Student: The target is a bacterial protein containing a YjdM C-terminal domain, with this sequence: MAEDRRVWKDAFGNELKDGDSVTAIKDLKVRGSSSVVKVGTKVKNIRLSEGDHDIDCKIEGFGAMQLKSEYIKKA

The starting binder is a nanobody, numbered sequentially rather than by an antibody scheme: EVQLVESGGGLVQAGGSLRLSCAASGRTFSIYSMGWFRQAPGKERTFVARIRASDGSTYYADSVKGRFTISRDNAKNTVYLQMNSLKPEDTAIYYCAADDPGYATPSYAYWGQGTQVTVSS

The predicted pose of the binder on its target:
Amino acid sequence: MAEDRRVWKDAFGNELKDGDSVTAIKDLKVRGSSSVVKVGTKVKNIRLSEGDHDIDCKIEGFGAMQLKSEYIKKA
Amino acid sequence: EVQLVESGGGLVQAGGSLRLSCAASGRTFSIYSMGWFRQAPGKERTFVARIRASDGSTYYADSVKGRFTISRDNAKNTVYLQMNSLKPEDTAIYYCAADDPGYATPSYAYWGQGTQVTVSS
């Protein structure tokens, strides 16, 4: 039988893959920081996660991050 | 800002089914992605299921895939967890949680007090 498998999609339904570049579609707070990830911030070389978040990545100025895919757009 | 109350827990035989409910009050429920978590005695709390606010998409921990279904009813401000084919290892306190939409990462800032599920053999 076909098994449901997780498909990671950006805010617009585009499928994501390891290594993709994405951009933030809104300002996003970061726990423990007074700075925010601004709309339009580009994030390169993402890694998909099987956990309760969608993406592992690094963001300049913030370091290693876990992102929700619902607030990004595939570049 | 949002208050969550779980219900529907109880004692059930292995192979049985149970439906948990999580009633939300406060700010508009529809903006929150919602999750279910569980904590077995002596263990850390673990992720069970999440439903996205934006498009209703769902995803599950591997241990519950195919057996559990998360759903939401925005008109009733309620999220559900349908649990089928229950096993003794599913025994835990189940928590619902609301993910703050303003954060880059899942930020479950609002939690219910939990409901006990016990699966006997």
């Amino acid at each position: 039988m076909a098994e449901d498998r997780r498909v990671w999609k950006d805010a617009f339904g585009n499928e994501l893959k390891d290594g993709d570049s994405v951009t933030a579609i809104k300002d996003l707070k970061v726990r423990g920081s007074s700075s925010v990830v601004k709309v339009g911030t580009k994030v390169k070389n993402i890694r998909l996660s099987e956990g309760d978040h969608d993406i592992d990545c690094k963001i300049e100025g913030f370091g290693a991050m876990q992102l929700k895919s619902e607030y990004i757009k595939k570049a | 800002e949002v208050q969550l109350v779980e219900s529907g827990g109880g004692l059930v035989q292995a192979g049985g089914s149970l439906r948990l409910s999580c009633a939300a009050s406060g700010r508009t429920f529809s903006i929150y992605s919602m999750g279910w978590f569980r904590q077995a005695p002596g263990k850390e709390r673990t992720f069970v299921a999440r439903i996205r606010a934006s498009d209703g998409s769902t995803y599950y921990a591997d241990s519950v895939k195919g057996r559990f279904t998360i759903s939401r009813d925005n008109a009733k401000n309620t999220v559900y967890l349908q649990m089928n084919s229950l096993k003794p290892e599913d025994t835990a306190i189940y928590y619902c949680a609301a993910d703050d939409p303003g954060y880059a990462t899942p930020s479950y800032a609002y939690w219910g007090q939990g409901t006990q599920v016990t699966v006997s053999s």

Where do they meet?

Tutor: Every structure and binding outcome here is a computed prediction, and none comes from an assay. The binder's CDR3 lies against two target stretches, Lys26 to Arg31 and Gln66 to Tyr71, and its Asp99 forms a salt bridge with target Lys68. CDR2 reaches target Arg6, Asp52 and Glu70.

Student: In the first trial, how does D100P+Y108L alter the interaction?

Tutor: The predicted interaction is greatly diminished, so the starting design remains our reference, the best so far. In CDR3, Asp100 makes a backbone hydrogen bond to target Lys68, while Tyr108 only grazes target Asp52. The variant cannot be placed reliably. Proline may distort the loop, though either replacement could be responsible.

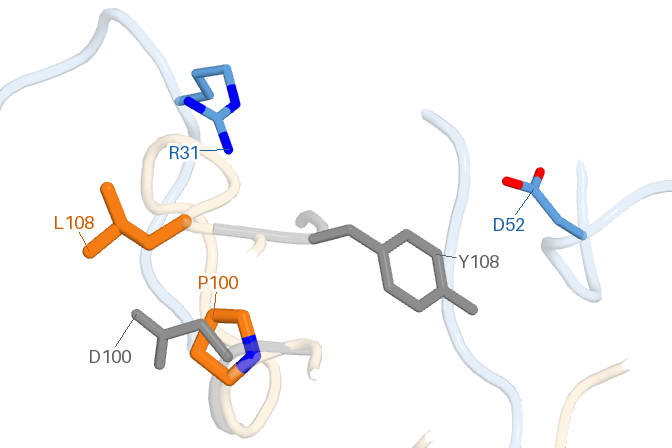
D100P+Y108L is laid onto the earlier pose near target Arg31 and Asp52, with old side chains gray, new ones orange and target residues blue. Each close-up shows one of several predicted models, with close polar atoms joined by dashes; the text counts only contacts that most of the models share.

Student: Which binds more tightly, P101V+A104F or the reference?

Tutor: The reference is predicted to. Binder Pro101 makes backbone hydrogen bonds to target Lys26 and Tyr71, and binder Ala104 rests against target Leu28 while pairing with the backbone of Lys29 and Lys68. The variant's position is uncertain, so a changed loop shape or crowding by phenylalanine is only a guess.

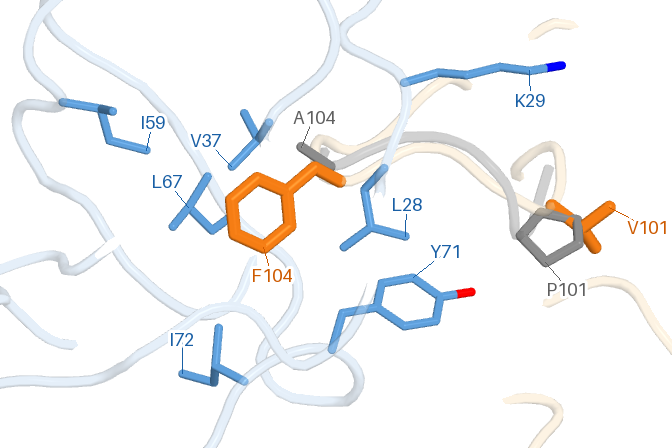
P101V+A104F is shown with target residues including Leu28, Lys29 and Tyr71.

Student: Should I prioritize R52I+T105P?

Tutor: No, predicted binding falls. Arg52 in CDR2 forms a salt bridge with target Glu70, which isoleucine cannot do. Thr105 in CDR3 touches target Gln66 and makes a backbone hydrogen bond to Lys68, an arrangement proline might strain. No dependable complex emerges to check either idea.

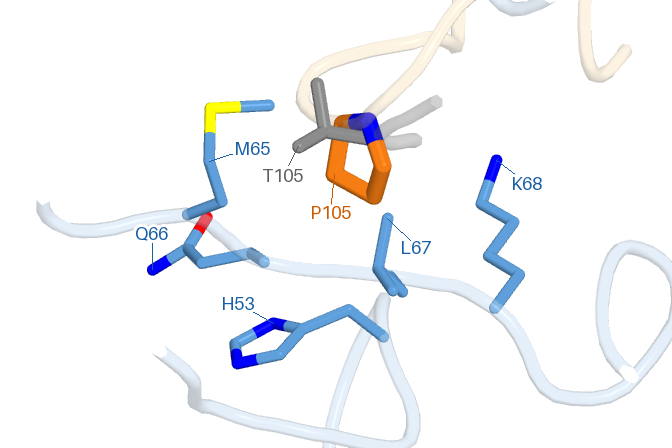
T105P is shown with target residues including Gln66, Leu67 and Lys68.

Student: Is P106Y going to bind worse?

Tutor: No, it is predicted to bind better and becomes the reference. Pro106 in CDR3 lies against target His53 and Lys68. Tyrosine keeps both contacts and also reaches target Asp54, adding packing and a hydrogen bond. Binder Arg50 switches its salt bridge from target Glu70 to Asp54 and bonds to the Asp52 backbone, although it nears the positive Arg6. A longer side chain with a hydroxyl plausibly suits this acidic loop.

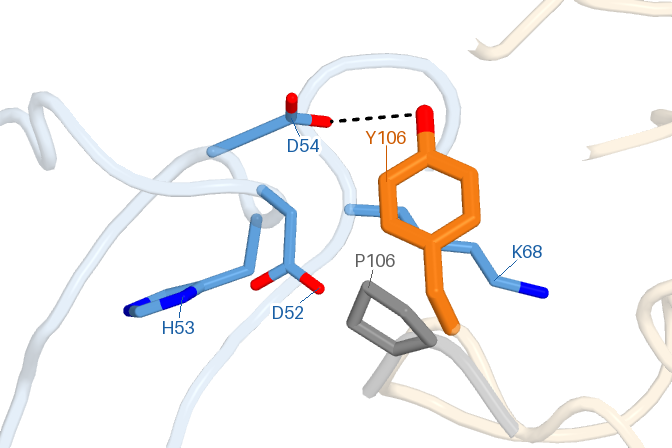
P106Y is shown with target Asp52, His53, Asp54 and Lys68.

Student: Does Y103H+A104P leave affinity intact?

Tutor: No, computed affinity drops sharply, with no trustworthy placement. Binder Tyr103 lies along target Lys29, Val30 and Arg31, and histidine offers less surface. Proline lacks the amide hydrogen of binder Ala104, so it may break the backbone pairing with the target.

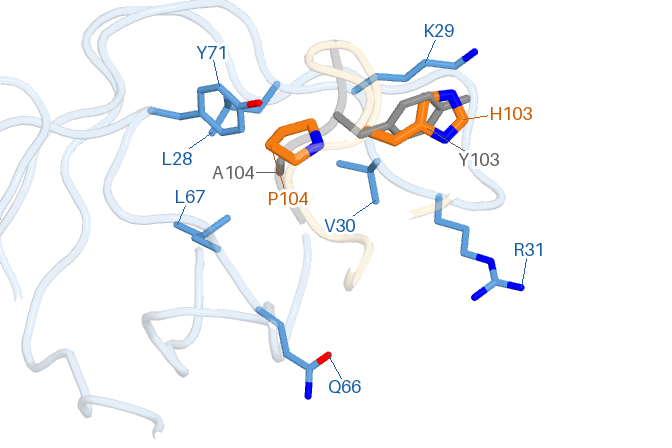
Y103H+A104P is shown with target residues including Leu28, Lys29, Val30 and Arg31.

Student: Would you expect Y103K+T105D to loosen the binder's hold?

Tutor: Yes, the modelled hold loosens greatly. Lysine puts a positive charge where the binder's ring meets target Lys29 and Arg31, and aspartate puts a negative one where threonine meets target Gln66. Either could be costly, but the variant's contacts are too uncertain to read.

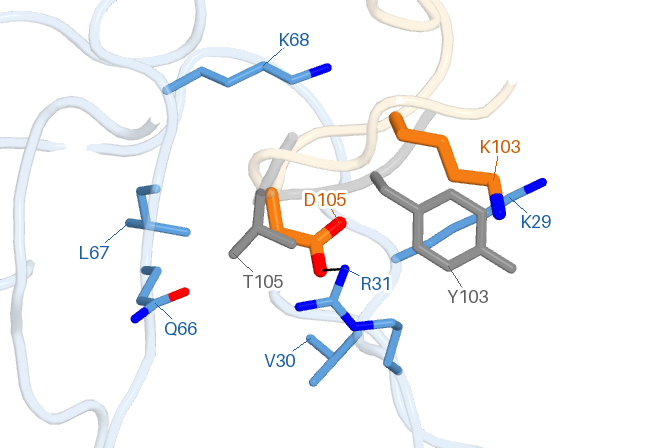
Y103K+T105D is shown with target residues including Lys29, Arg31 and Gln66.

Student: What does T105A+Y106A do to the interaction?

Tutor: It is predicted to weaken. Binder Ala105 still touches target Gln66, but binder Ala106 only brushes target Asp52 and Lys68, giving up His53 and Asp54. Binder Arg50 also loses its bond to the target backbone. The missing tyrosine is the likelier cause, though this trial does not isolate it.

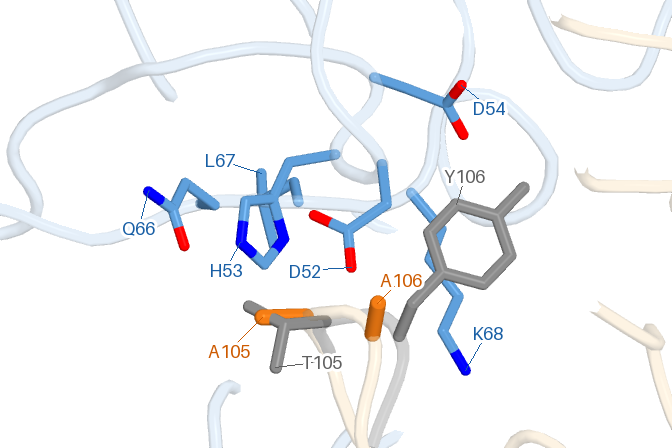
T105A+Y106A is shown with target residues including His53, Asp54 and Gln66.

Student: Compare Y103R with the reference: which binds more tightly?

Tutor: Neither, as the predictions look about equivalent, and the reference stays. Binder Arg103 keeps the backbone hydrogen bond to target Lys68 but loses tyrosine's packing against Lys29, Val30 and Arg31. The contacts do not explain why that costs so little.

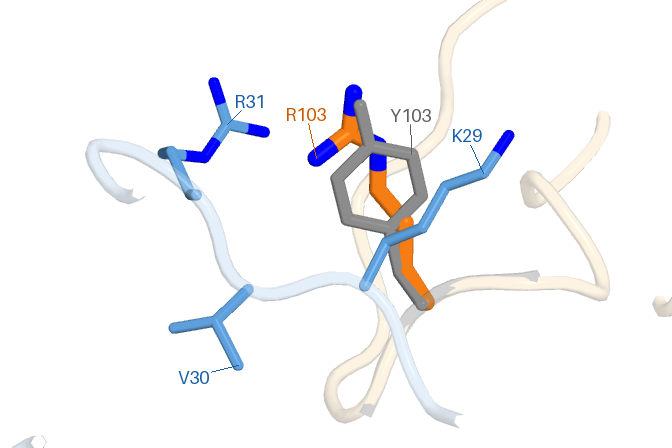
Y103R is shown with target Lys29, Val30 and Arg31.

Student: Does Y103K alone deserve priority?

Tutor: No, expected binding falls steeply, and no reliable complex forms in the prediction. Losing the ring beside target Lys29 and Arg31 and adding a like charge sounds sufficient, but arginine does both and is tolerated. Perhaps its flat guanidinium group is a better stand-in for tyrosine.

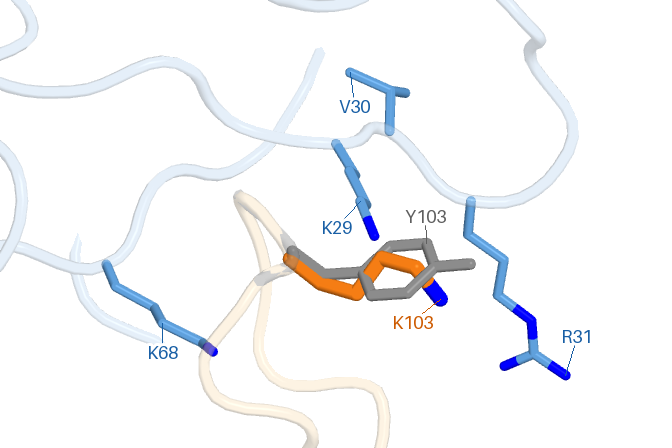
Y103K is shown with target Lys29, Val30, Arg31 and Lys68.

Student: Will P101G bind worse?

Tutor: Yes, it is predicted to. The backbone hydrogen bond at binder position 101 moves from target Tyr71 to Lys26, and binder Tyr106 loses its grip on target Asp54. Proline's rigidity may help position the rest of CDR3 in a way flexible glycine cannot.

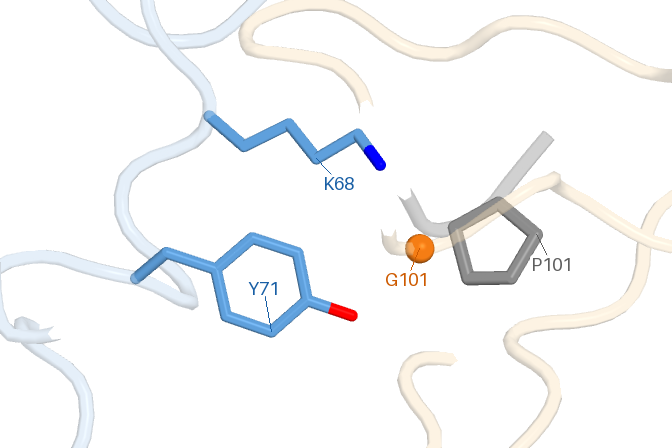
P101G is shown with target Lys68 and Tyr71.

Student: Is affinity unchanged by Y59H+G102L?

Tutor: No, predicted affinity increases, making this the reference. In CDR2, Tyr59 lies against target Arg6, Gly51 and Asp52 and bonds to the backbone of Glu50 and Gly51. Histidine keeps the Arg6 packing and Gly51 bond, and adds a hydrogen bond to Arg6. In CDR3, Leu102 retains glycine's backbone pairing with target Lys29 and adds packing against it. Either replacement could supply the gain.

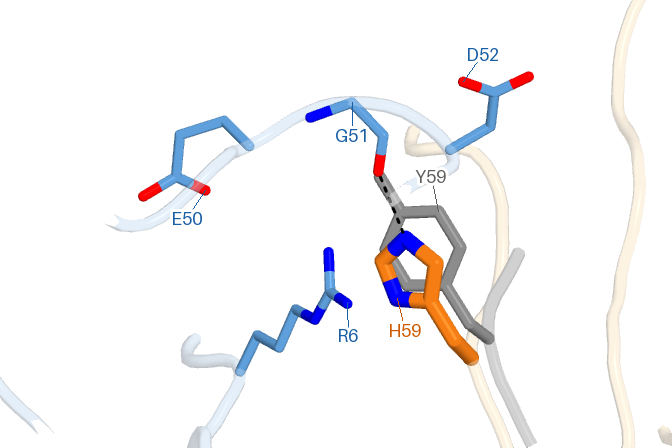
Y59H is shown with target Arg6, Glu50, Gly51 and Asp52.

Student: Would L102D+T105S loosen the hold?

Tutor: No, the computed hold tightens, and both replacements join the reference. Binder Asp102 contacts target Lys29 as leucine does, and its negative charge may suit that basic loop, although no salt bridge appears. Binder Ser105 still touches target Gln66 but lacks threonine's backbone bond to Lys68. The contacts alone do not account for the improvement.

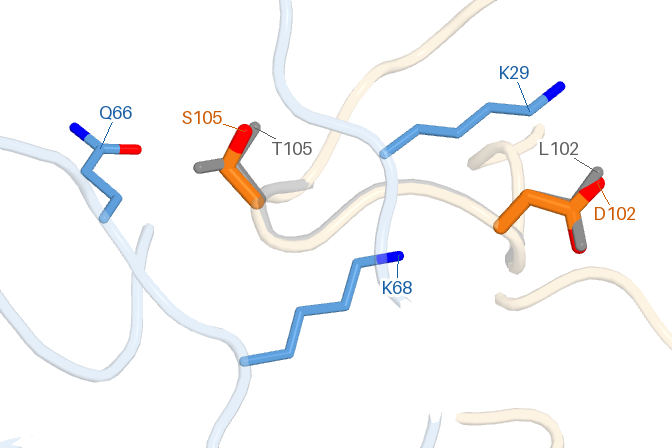
L102D+T105S is shown with target Lys29, Gln66 and Lys68.

Student: How does D100M+Y103R change the interaction?

Tutor: It is predicted to be far weaker, with no convincing placement. Binder Asp100 and Tyr103 both make backbone hydrogen bonds to target Lys68. Removing an acid and exchanging the ring for arginine makes CDR3 more positive, which may sit poorly against the target's lysines and Arg31.

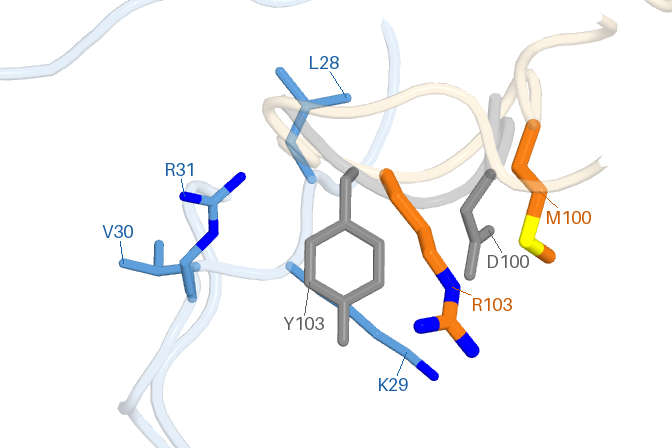
D100M+Y103R is shown with target Leu28, Lys29, Val30 and Arg31.

Student: Which is tighter, H59Y+P101D or the reference?

Tutor: The reference, by a wide predicted margin. Binder Tyr59 recovers its earlier contacts but gives up the hydrogen bond to target Arg6. Binder Asp101 keeps the backbone bonds to target Lys26 and Tyr71, yet binder Tyr106 no longer packs against target Asp54. That echoes P101G and suggests proline matters, though the replacements are not separated here.

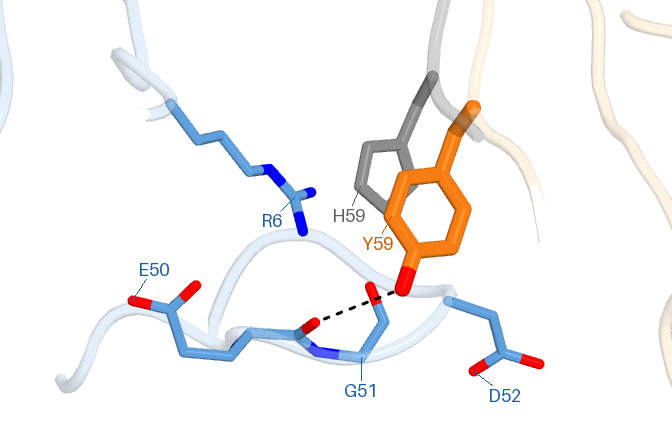
H59Y is shown with target Arg6, Glu50, Gly51 and Asp52.

Student: Should I prioritize Y103R on the current reference?

Tutor: No, this time predicted binding falls. Binder Arg103 again keeps the backbone bond to target Lys68 and loses the packing along Lys29, Val30 and Arg31. The local change matches the earlier trial, so its cost apparently depends on the rest of the binder.

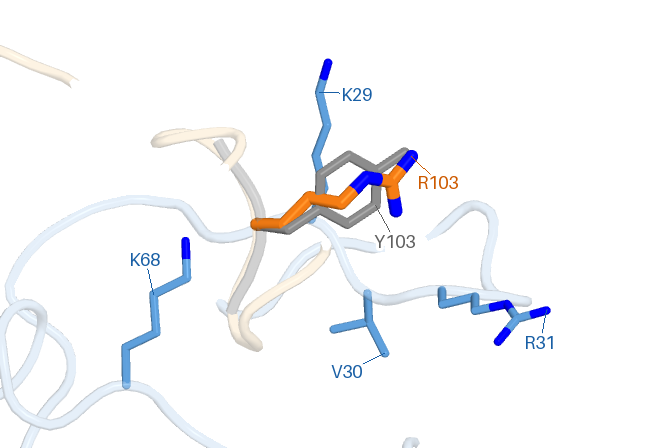
Y103R is shown with target Lys29, Val30, Arg31 and Lys68.

Student: Is S54R+A104Y going to bind worse?

Tutor: Yes, much worse by prediction. In CDR2, Arg54 trades serine's hydrogen bond to target Glu70 for packing against Ala11 and Glu70. Binder Tyr104 keeps alanine's contacts and also presses against target Lys29, Val30 and Met65 to Leu67. However, binder Arg50 loses its salt bridge to target Asp54, and binder Arg52 its bond to target Ser69. The added bulk may disturb these polar contacts.

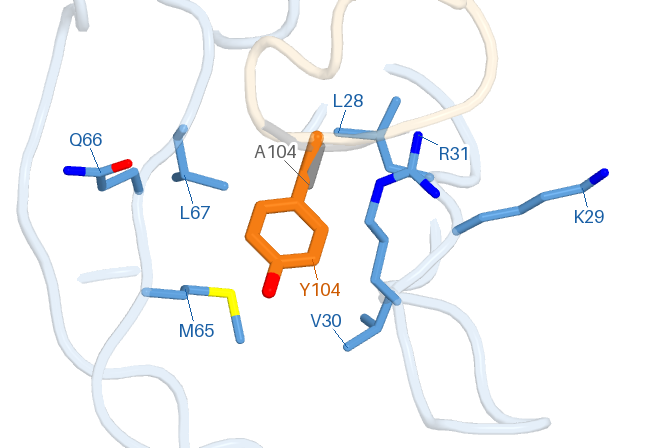
A104Y is shown with target Leu28 to Arg31 and Met65 to Leu67.

Student: Which design is best overall?

Tutor: The one carrying Y59H+G102D+T105S+P106Y, which has a confidently modelled interface and is predicted to bind far better than the start: EVQLVESGGGLVQAGGSLRLSCAASGRTFSIYSMGWFRQAPGKERTFVARIRASDGSTHYADSVKGRFTISRDNAKNTVYLQMNSLKPEDTAIYYCAADDPDYASYSYAYWGQGTQVTVSS

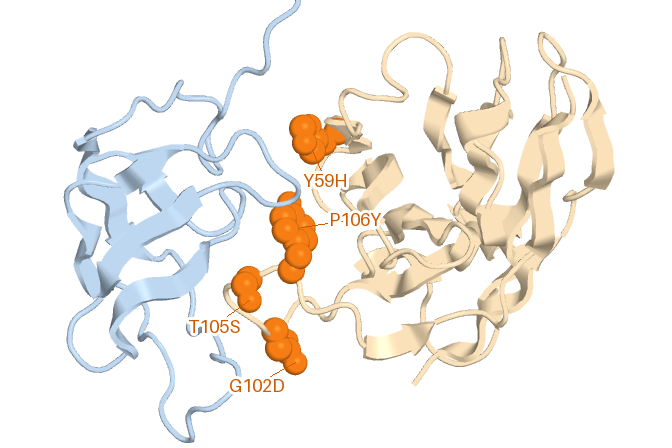
The final complex shows the target in pale blue and the binder in pale orange, with side chains that differ from the start as orange spheres.

Student: So what does this target want from a binder?

Tutor: The predictions favor a CDR3 that pairs with the backbone of target Lys29 and Lys68, with binder Asp99 matching the charge of Lys68. Single replacements support the binder's rigid Pro101, its aromatic Tyr103 along target Lys29 to Arg31, and its Tyr106 bonding to target Asp54. Paired replacements support binder His59 beside target Arg6, acidic Asp102 beside target Lys29, and small, polar Ser105 beside target Gln66. In CDR2, Arg50, Arg52 and Ser54 supply polar contacts to target Asp54, Ser69 and Glu70 respectively.

In the binder, the predictions disfavor glycine at 101, lysine at 103 and, depending on context, arginine there too. With less certainty, because those replacements come in pairs, they also disfavor losing Asp100, placing large rings at 104, and adding prolines at 100, 104 or 105.